Fitting a Helical Minibinder to Sulfopyruvate Decarboxylase

A protein surface that mixes hydrocarbon side chains with exposed backbone poses two chemical problems at once. A binder must cover the nonpolar groups closely, and it must compensate the polar groups for any water it displaces. The site on sulfopyruvate decarboxylase considered here was of this kind, with helices rich in leucine, isoleucine and methionine beside a loop that offered backbone hydrogen bonds. All structures and changes in binding described here were computed, and none was measured.

Target sequence: MKGTEAFQELLPLLGDEPVVHANGYICRESFALKDREANFYMIGSMGLASSIGLGVALCKPDRKVIVLDGDGNVLMALGTLAMIAAEAPKNLVHVVIDNEVYESTGSQRTLSNSVSLEQIAKSSGYREAVRVDKKEDIKPAFEKMMNSEGPGFLLIKVEPCFDPKTGRVTHTPEEITERFMKSLRPAAGGN

Starting binder sequence: MSPEEKDLVQKYEDLKYDFKGAVEPKKDALREAYREQLRKLSSGEVTYQQAISRLAVDIFKVLLS

A model of the two together, with the target as the first chain:
């Protein structure tokens, strides 16, 4: 499936769940298709999305928390998988869009074409780890994980398909943070 | 400073950039959270990955306060 098709299947399934997005094209795709107050778009170095998602999940145990990550980010921070598994956040769903390239560095090949990231996550102690290659399998796999105890790892294999004309995130870092924190607070209406 | 301690400093700087605009009102509390994890890492009380994970949690606690 094309990368854009994965986002088109996944994002309509979201309600008010907090989503931490890895820096780069993932932020731009999600922003273009379904910008929400509960979307956190990382700007910083690769590999931090899952650590932030763990932090959110531990602080908000009554909310499902989604990390929307890239294979390049996971490969840069493989040790974080063991950390997440050890903390055992029941409410974390770690979704990885695996296009086998570093989009932020000019589409250099990643090791994910020869490395099974879902098997690494399972061996690291994730409660469930699943690979999806077909568009029609995204919804049932995601819904199963959302209805199960985490941490869950959902690998979505896609073809590189980033349109360079995709709009950039227009919110400032300050706006992104303010919206996200408000969406986590009970006084923000919880909706 | 060990390679892990240098990386913790860099991760703290990266986190501050991602939360830019929320940092300044909370800067002293965020620095305390960072210094606590650096101290624990340096003394061997926590592993590098425990320090990063706890820092992420503590940053959200500070920013949510």
């Amino acid at each position: 499936m094309k990368g854009t098709e994965a986002f088109q299947e996944l994002l309509p399934l979201l309600g008010d769940e907090p989503v931490v997005h890895a820096n780069g094209y993932i932020c731009r795709e999600s922003f273009a298709l379904k910008d929400r107050e509960a979307n956190f778009y990382m700007i910083g170095s690769m590999g931090l999305a899952s650590s932030i998602g763990l932090g959110v999940a531990l602080c908000k145990p009554d909310r499902k928390v989604i990390v929307l990550d890239g294979d390049g980010n996971v490969l840069m921070a493989l040790g974080t998988l063991a950390m997440i598994a050890a903390e055992a956040p029941k409410n974390l769903v770690h979704v990885v869009i695996d296009n086998e390239v570093y989009e932020s560095t000019g589409s250099q090949r990643t090791l994910s074409n020869s490395v099974s990231l879902e098997q690494i996550a399972k061996s690291s102690g994730y409660r469930e780890a699943v690979r999806v290659d077909k568009k029609e399998d995204i919804k049932p796999a995601f819904e199963k994980m959302m209805n199960s105890e985490g941490p869950g790892f959902l690998l979505i294999k896609v073809e590189p398909c980033f349109d360079p004309k995709t709009g950039r995130v227009t919110h400032t870092p300050e706006e992104i943070t303010e919206r996200f924190m408000k969406s986590l607070r009970p006084a923000a209406g919880g909706n | 400073m060990s390679p892990e301690e240098k990386d913790l400093v860099q991760k703290y700087e990266d986190l501050k950039y991602d939360f830019k605009g929320a940092v300044e009102p909370k800067k002293d509390a965020l620095r305390e959270a960072y210094r606590e994890q650096l101290r624990k890492l340096s003394s061997g009380e926590v592993t590098y990955q425990q320090a990063i994970s706890r820092l992420a949690v503590d940053i959200f606690k500070v920013l949510l306060s």

The 65-residue binder met the target mainly through its first and third helices. Each candidate carried one or two swaps and was compared with the current lead, the best design up to that point.

1. The first candidate changed aspartate 18 to glutamine in the binder's first helix. The aspartate lay against target Phe40, Met42 and Ile43 and hydrogen-bonded to the backbone of Ile43 and Gly44. The candidate ranked better and became the current lead. Gln18 kept the same nonpolar neighbors and a main-chain bond to target Thr177, but now bonded to the backbone of Tyr41 and Ile43. A neutral amide, able to donate as well as accept hydrogen bonds, may have suited this stretch, although contacts also shifted elsewhere.

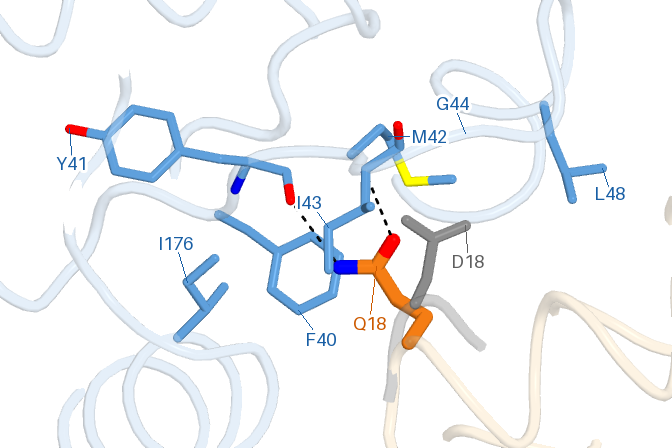
Aspartate 18 to glutamine, with the old side chain in gray, the new one in orange and target residues, including Phe40, Tyr41 and Ile43, in blue. Each close-up shows one of several predicted models, with close polar atoms joined by dashes; the description keeps to bonds found in a majority of the models.

2. Changing glutamine 18 to tyrosine replaced that amide, bonded to target Tyr41 and Ile43, with an aromatic ring. Predicted binding was far weaker, and glutamine stayed. Tyr18 still bonded to the target backbone, at Ile43 and Gly44, but binder Tyr17 lost contact with target Ile43, as did binder Phe19 with target Ile52. The ring probably found room at its neighbors' expense.

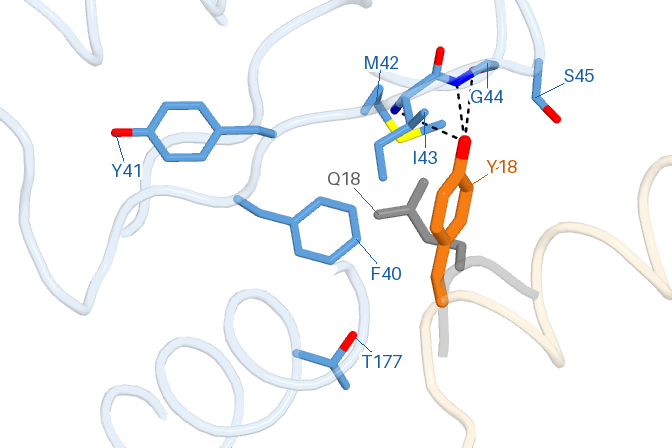
Glutamine 18 to tyrosine, beside target residues Phe40 through Ser45 and Thr177.

3. Two swaps came together, aspartate 7 to isoleucine in the first helix and tyrosine 34 to leucine in the second. Neither old residue had a lasting contact with the target. By the model, this candidate was far more likely to bind, and both swaps were carried forward. The new residues also stayed off the target, and scattered changes elsewhere, such as binder Val57 reaching target Met83, did not explain the gain. The binder's own fold may have benefited, but neither swap could be credited alone.

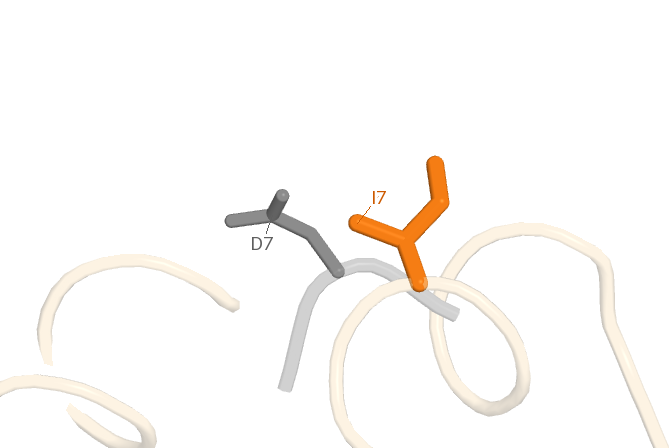
Aspartate 7 to isoleucine, with no target residue near enough to be drawn.

4. The next candidate combined glutamine 18 to phenylalanine with lysine 61 to tyrosine. Gln18 bonded to the backbone of target Tyr41 and Ile43, while Lys61, in the third helix, touched target Cys59. The pair ranked far worse and was dropped. Tyr61 still touched Cys59, whereas Phe18 lay against Met42, Ile43 and Gly44 with no side-chain hydrogen bonds. Covering polar backbone with a ring was a plausible cause, given the earlier tyrosine result, but a cost at position 61 could not be excluded.

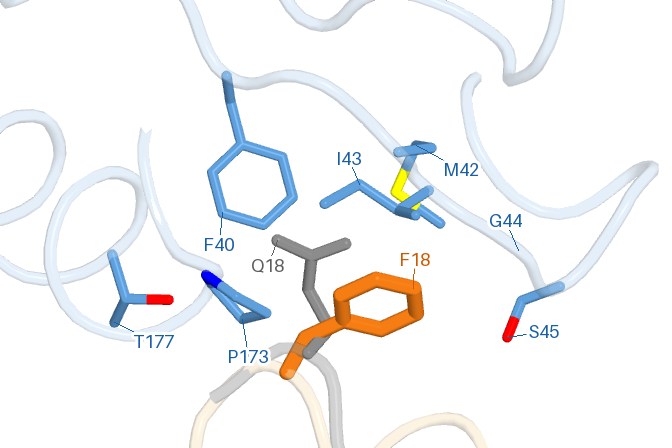
Glutamine 18 to phenylalanine, with target residues including Met42, Ile43 and Gly44.

5. Alanine 56 to serine added a hydroxyl to a small third-helix residue that rested against target Leu48 and Ile52. The ranking hardly moved, so alanine was retained. Ser56 kept Ile52 and exchanged Leu48 for Ser51, suggesting that either small side chain could fit.

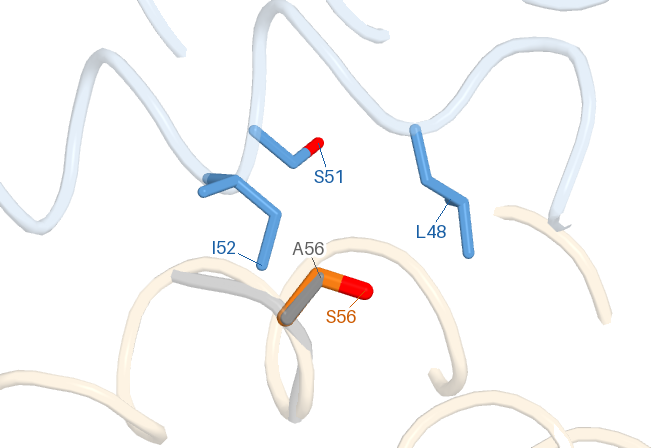
Alanine 56 to serine, near target Leu48, Ser51 and Ile52.

6. Near the end of the third helix, leucine 63 to tryptophan enlarged a residue that only grazed target Met181 and Arg185. The candidate was predicted to bind much more weakly and was set aside. Trp63 did lie against Thr177 and Met181, so the contacts alone did not account for the loss. The bulky indole may have been hard to accommodate beside this target helix.

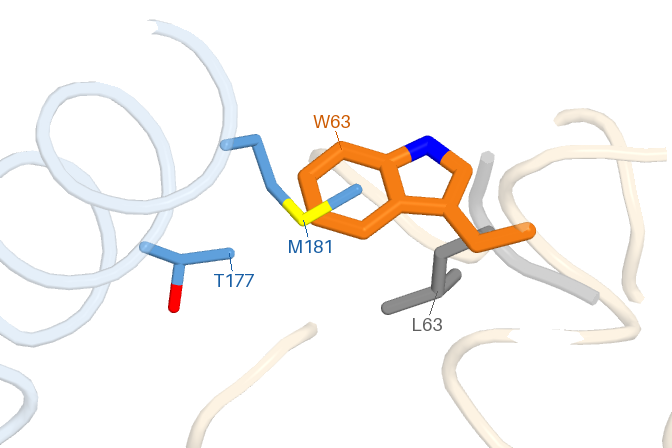
Leucine 63 to tryptophan, with target Thr177 and Met181.

7. Phenylalanine 60 to valine shortened a third-helix side chain that reached target Phe40, Ile52, Val56, Phe180, Met181 and Leu184. The model predicted tighter binding, and this candidate became the current lead. Val60 covered a smaller patch, made of Ile52, Gly55 and Val56, while binder Leu64 gained a contact with target Val56. Removing the ring perhaps let the helices settle together more comfortably, which would make fit more important here than reach.

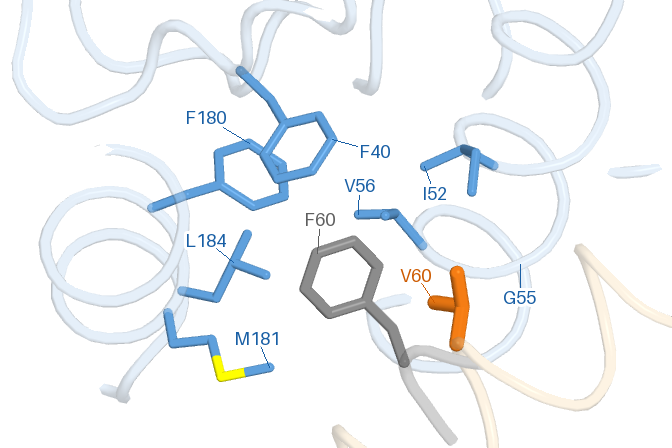
Phenylalanine 60 to valine, among target residues including Ile52, Gly55, Val56 and Met181.

8. One turn back along the helix, valine 57 to phenylalanine altered a residue seated against target Ser51, Leu54 and Met83. This candidate was far less likely to bind, by the model, and valine remained. Phe57 met Gly55 and Leu58 instead, and binder Lys61 lost its own contact with Leu58. The ring was probably too large for the valine's seat.

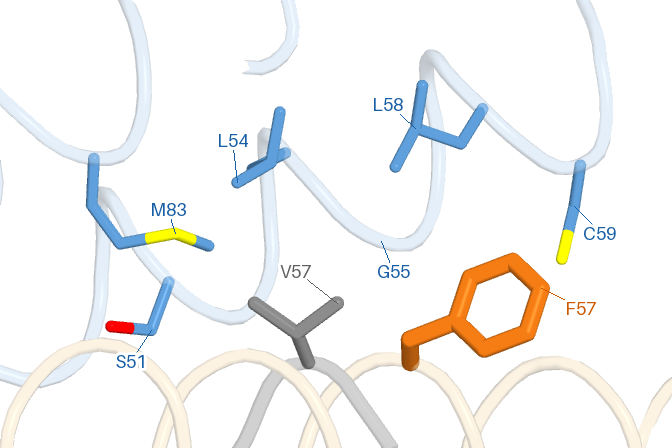
Valine 57 to phenylalanine, with target residues including Leu54, Gly55, Leu58 and Met83.

9. Arginine 31 to glutamate reversed a charge in the second helix, where the arginine had no persistent partner on the target. Predicted binding was essentially unchanged, and the swap was not kept. Glu31 found no partner either, which probably explained why the sign of the charge mattered so little.

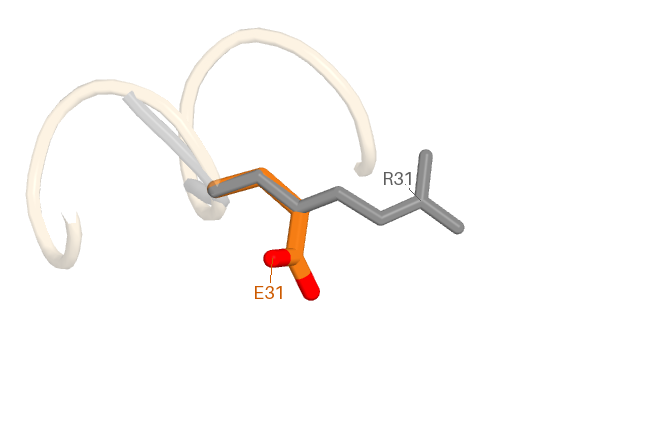
Arginine 31 to glutamate, with no target residue close enough to show.

10. Lysine 61 to isoleucine removed a charge from a third-helix position touching target Leu58 and Cys59. The candidate ranked level with the current lead, which stood. Ile61 touched only Cys59, so neither the positive charge nor the Leu58 contact appeared essential.

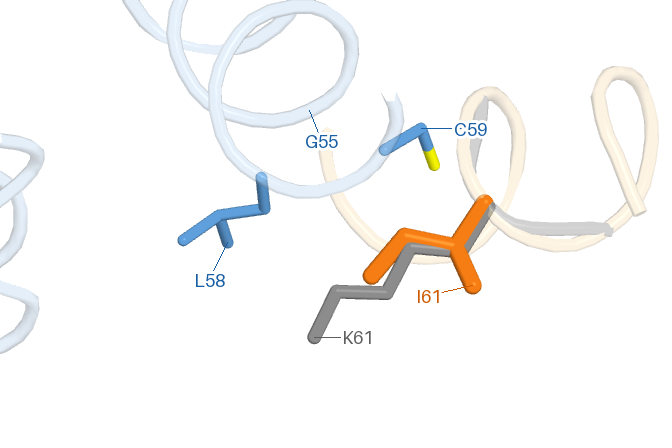
Lysine 61 to isoleucine, beside target Gly55, Leu58 and Cys59.

11. Glutamine 18 to glutamate put an acid of similar shape in place of the amide bonded to target Tyr41 and Ile43. By the model, binding was about as likely as before, and glutamine was retained. Glu18 lost the Tyr41 bond but bonded to Ser45 and the backbone of Ile43 and Gly44, perhaps in compensation. Negative charge alone therefore seemed unlikely to explain the poorer showing of aspartate.

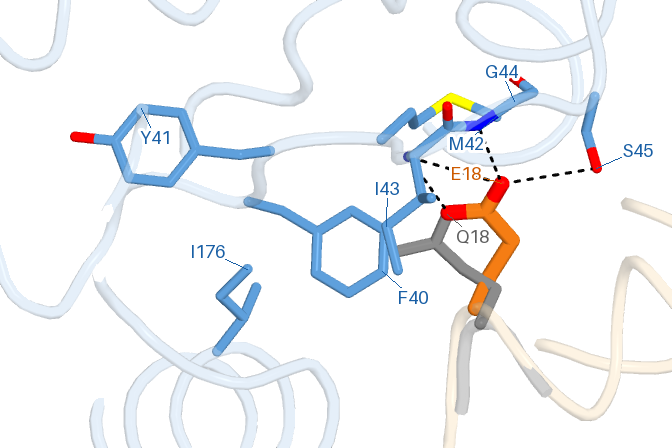
Glutamine 18 to glutamate, alongside target Phe40 through Ser45 and Ile176.

12. Aspartate 58 to asparagine neutralized a third-helix residue that did not consistently touch the target. No real change in rank followed, and aspartate stayed. Asn58 was similarly unengaged, so even this interface helix apparently had a position with little influence on predicted binding.

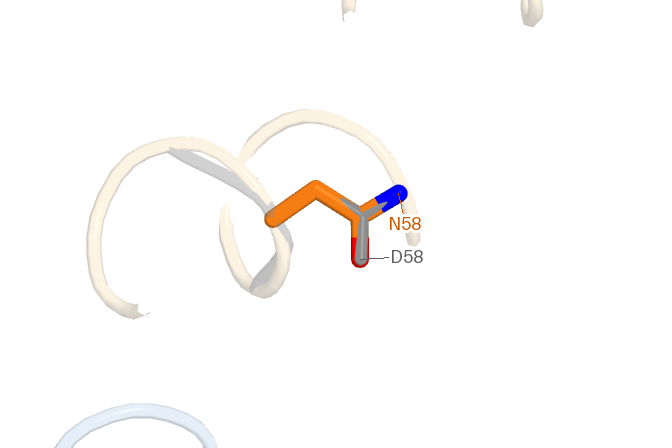
Aspartate 58 to asparagine, with no target residue within drawing distance.

13. Leucine 30 to valine was paired with arginine 31 to glutamate, both at second-helix positions lacking regular contact with the target. The candidate was predicted to bind about as tightly as the current lead, and neither swap was adopted. Both new residues remained clear of the interface. Since Glu31 alone had made little difference, the smaller side chain at position 30 seemed tolerable too.

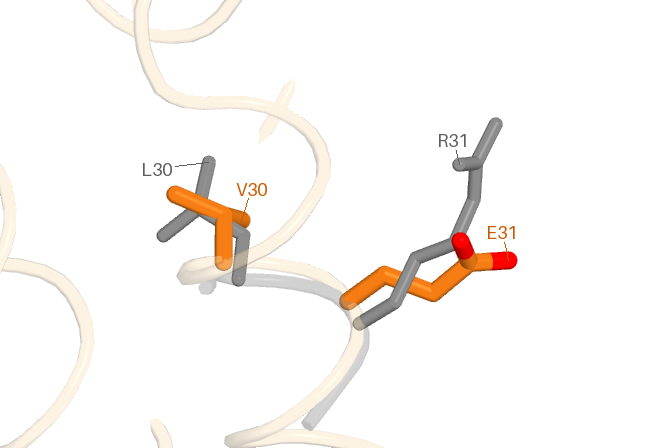
Leucine 30 to valine and arginine 31 to glutamate, with no target residue near enough to appear.

14. Arginine 54 to methionine replaced a third-helix residue that leaned on target Met83 and formed a salt bridge with Glu87. The ranking was much the same, and arginine was kept. Met54 merely brushed Met83, the bridge was gone, and binder Val57 also lost touch with Met83. The ion pair may have contributed little overall, as often happens when water competes for both charges.

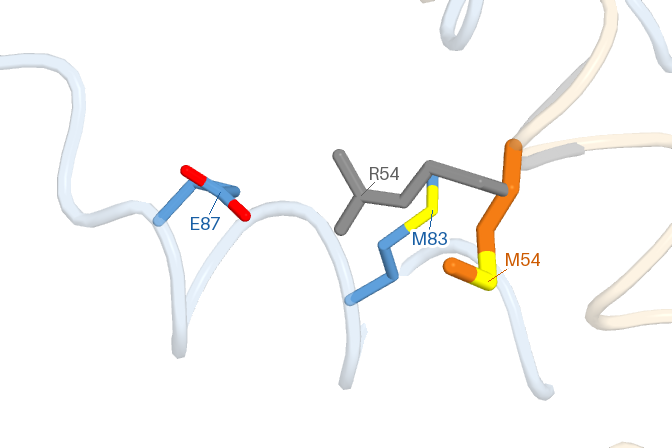
Arginine 54 to methionine, with target Met83 and Glu87.

15. Next to that position, serine 53 to glutamine lengthened a residue that hydrogen-bonded to target Thr80 and touched Met83. Predicted binding held steady, leaving the current lead in place. Gln53 preserved both interactions and also lay against Thr80, but binder Gln49 lost target Ala77 and binder Arg54 lost Met83. The gains and losses may have canceled.

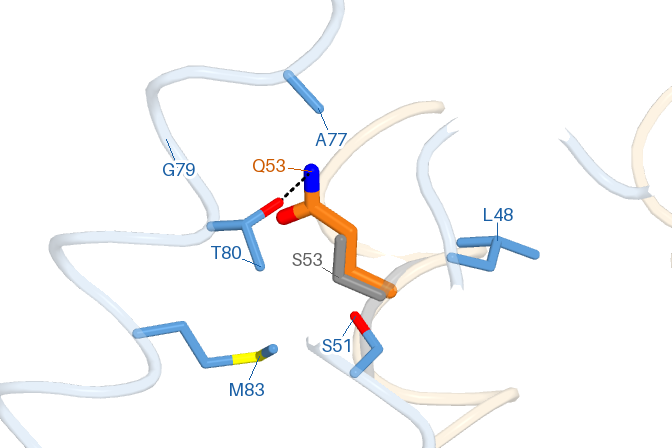
Serine 53 to glutamine, among target residues including Ala77, Thr80 and Met83.

16. In the loop after the first helix, alanine 22 to lysine extended a residue touching target Met181. The candidate ranked neither clearly better nor worse, and alanine stayed. Lys22 kept Met181, reached Thr177 and formed a salt bridge with Glu178, but also approached target Arg185. Repulsion between the positive charges could have offset the new attraction.

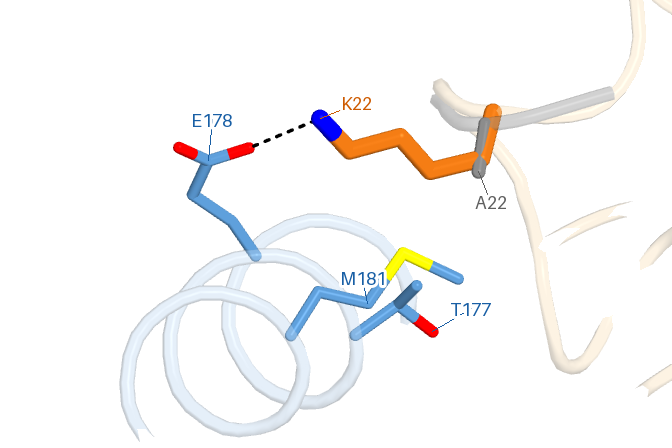
Alanine 22 to lysine, near target Thr177, Glu178 and Met181.

17. Glutamine 18 to asparagine shortened the side chain whose amide bonded to target Tyr41 and Ile43. The model gave it a similar likelihood of binding, and glutamine remained. Asn18 kept the nonpolar neighbors and the Ile43 bond, and it bonded to Ser45 in place of Tyr41. The loop appeared to accept several hydrogen-bonding arrangements, and short length alone did not seem to be a handicap.

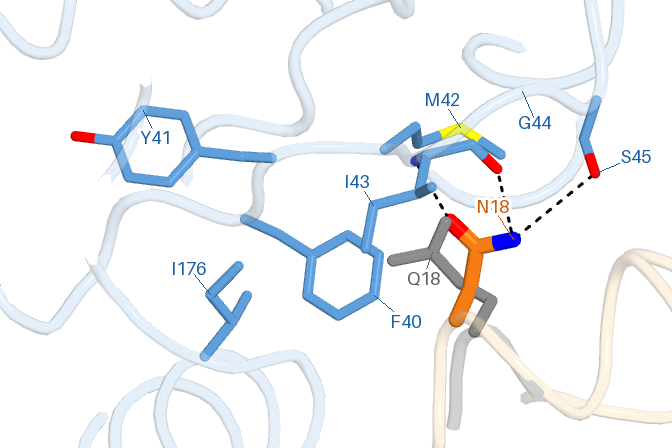
Glutamine 18 to asparagine, beside target Phe40 through Ser45 and Ile176.

The best design overall was candidate 7, which ranked far better than the start. It carried aspartate 7 to isoleucine, aspartate 18 to glutamine, tyrosine 34 to leucine and phenylalanine 60 to valine.

Final binder sequence: MSPEEKILVQKYEDLKYQFKGAVEPKKDALREALREQLRKLSSGEVTYQQAISRLAVDIVKVLLS

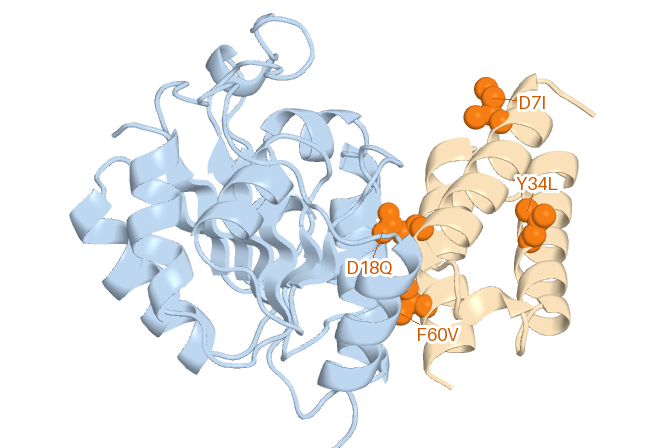
The final complex, with the target in pale blue, the binder in pale orange and the side chains that differ from the start as orange spheres.

For this target, the predictions favored a modestly sized polar side chain at binder position 18, able to bond to the backbone around target Ile43. Glutamine, glutamate and asparagine served about equally, while aspartate ranked below glutamine in an earlier background. Around it, binder Leu15, Tyr17 and Phe19 covered target Leu48, Ile43, Phe40 and Ile52, although these binder positions were never varied.

Along the third helix, the predictions favored compact nonpolar residues: Val57 against target Ser51, Leu54 and Met83, Val60 against Ile52, Gly55 and Val56, and Leu63 against Met181. Binder Leu64 extended that surface, position 56 accepted alanine or serine, and position 53 bonded to target Thr80 as either serine or glutamine. Away from the interface, binder Ile7 and Leu34 were strongly favored as a pair.

Adding or removing a salt bridge made little predicted difference. The clearest thing to avoid was an aromatic ring at binder position 18, 57, 60 or 63, since the model preferred a smaller side chain at each.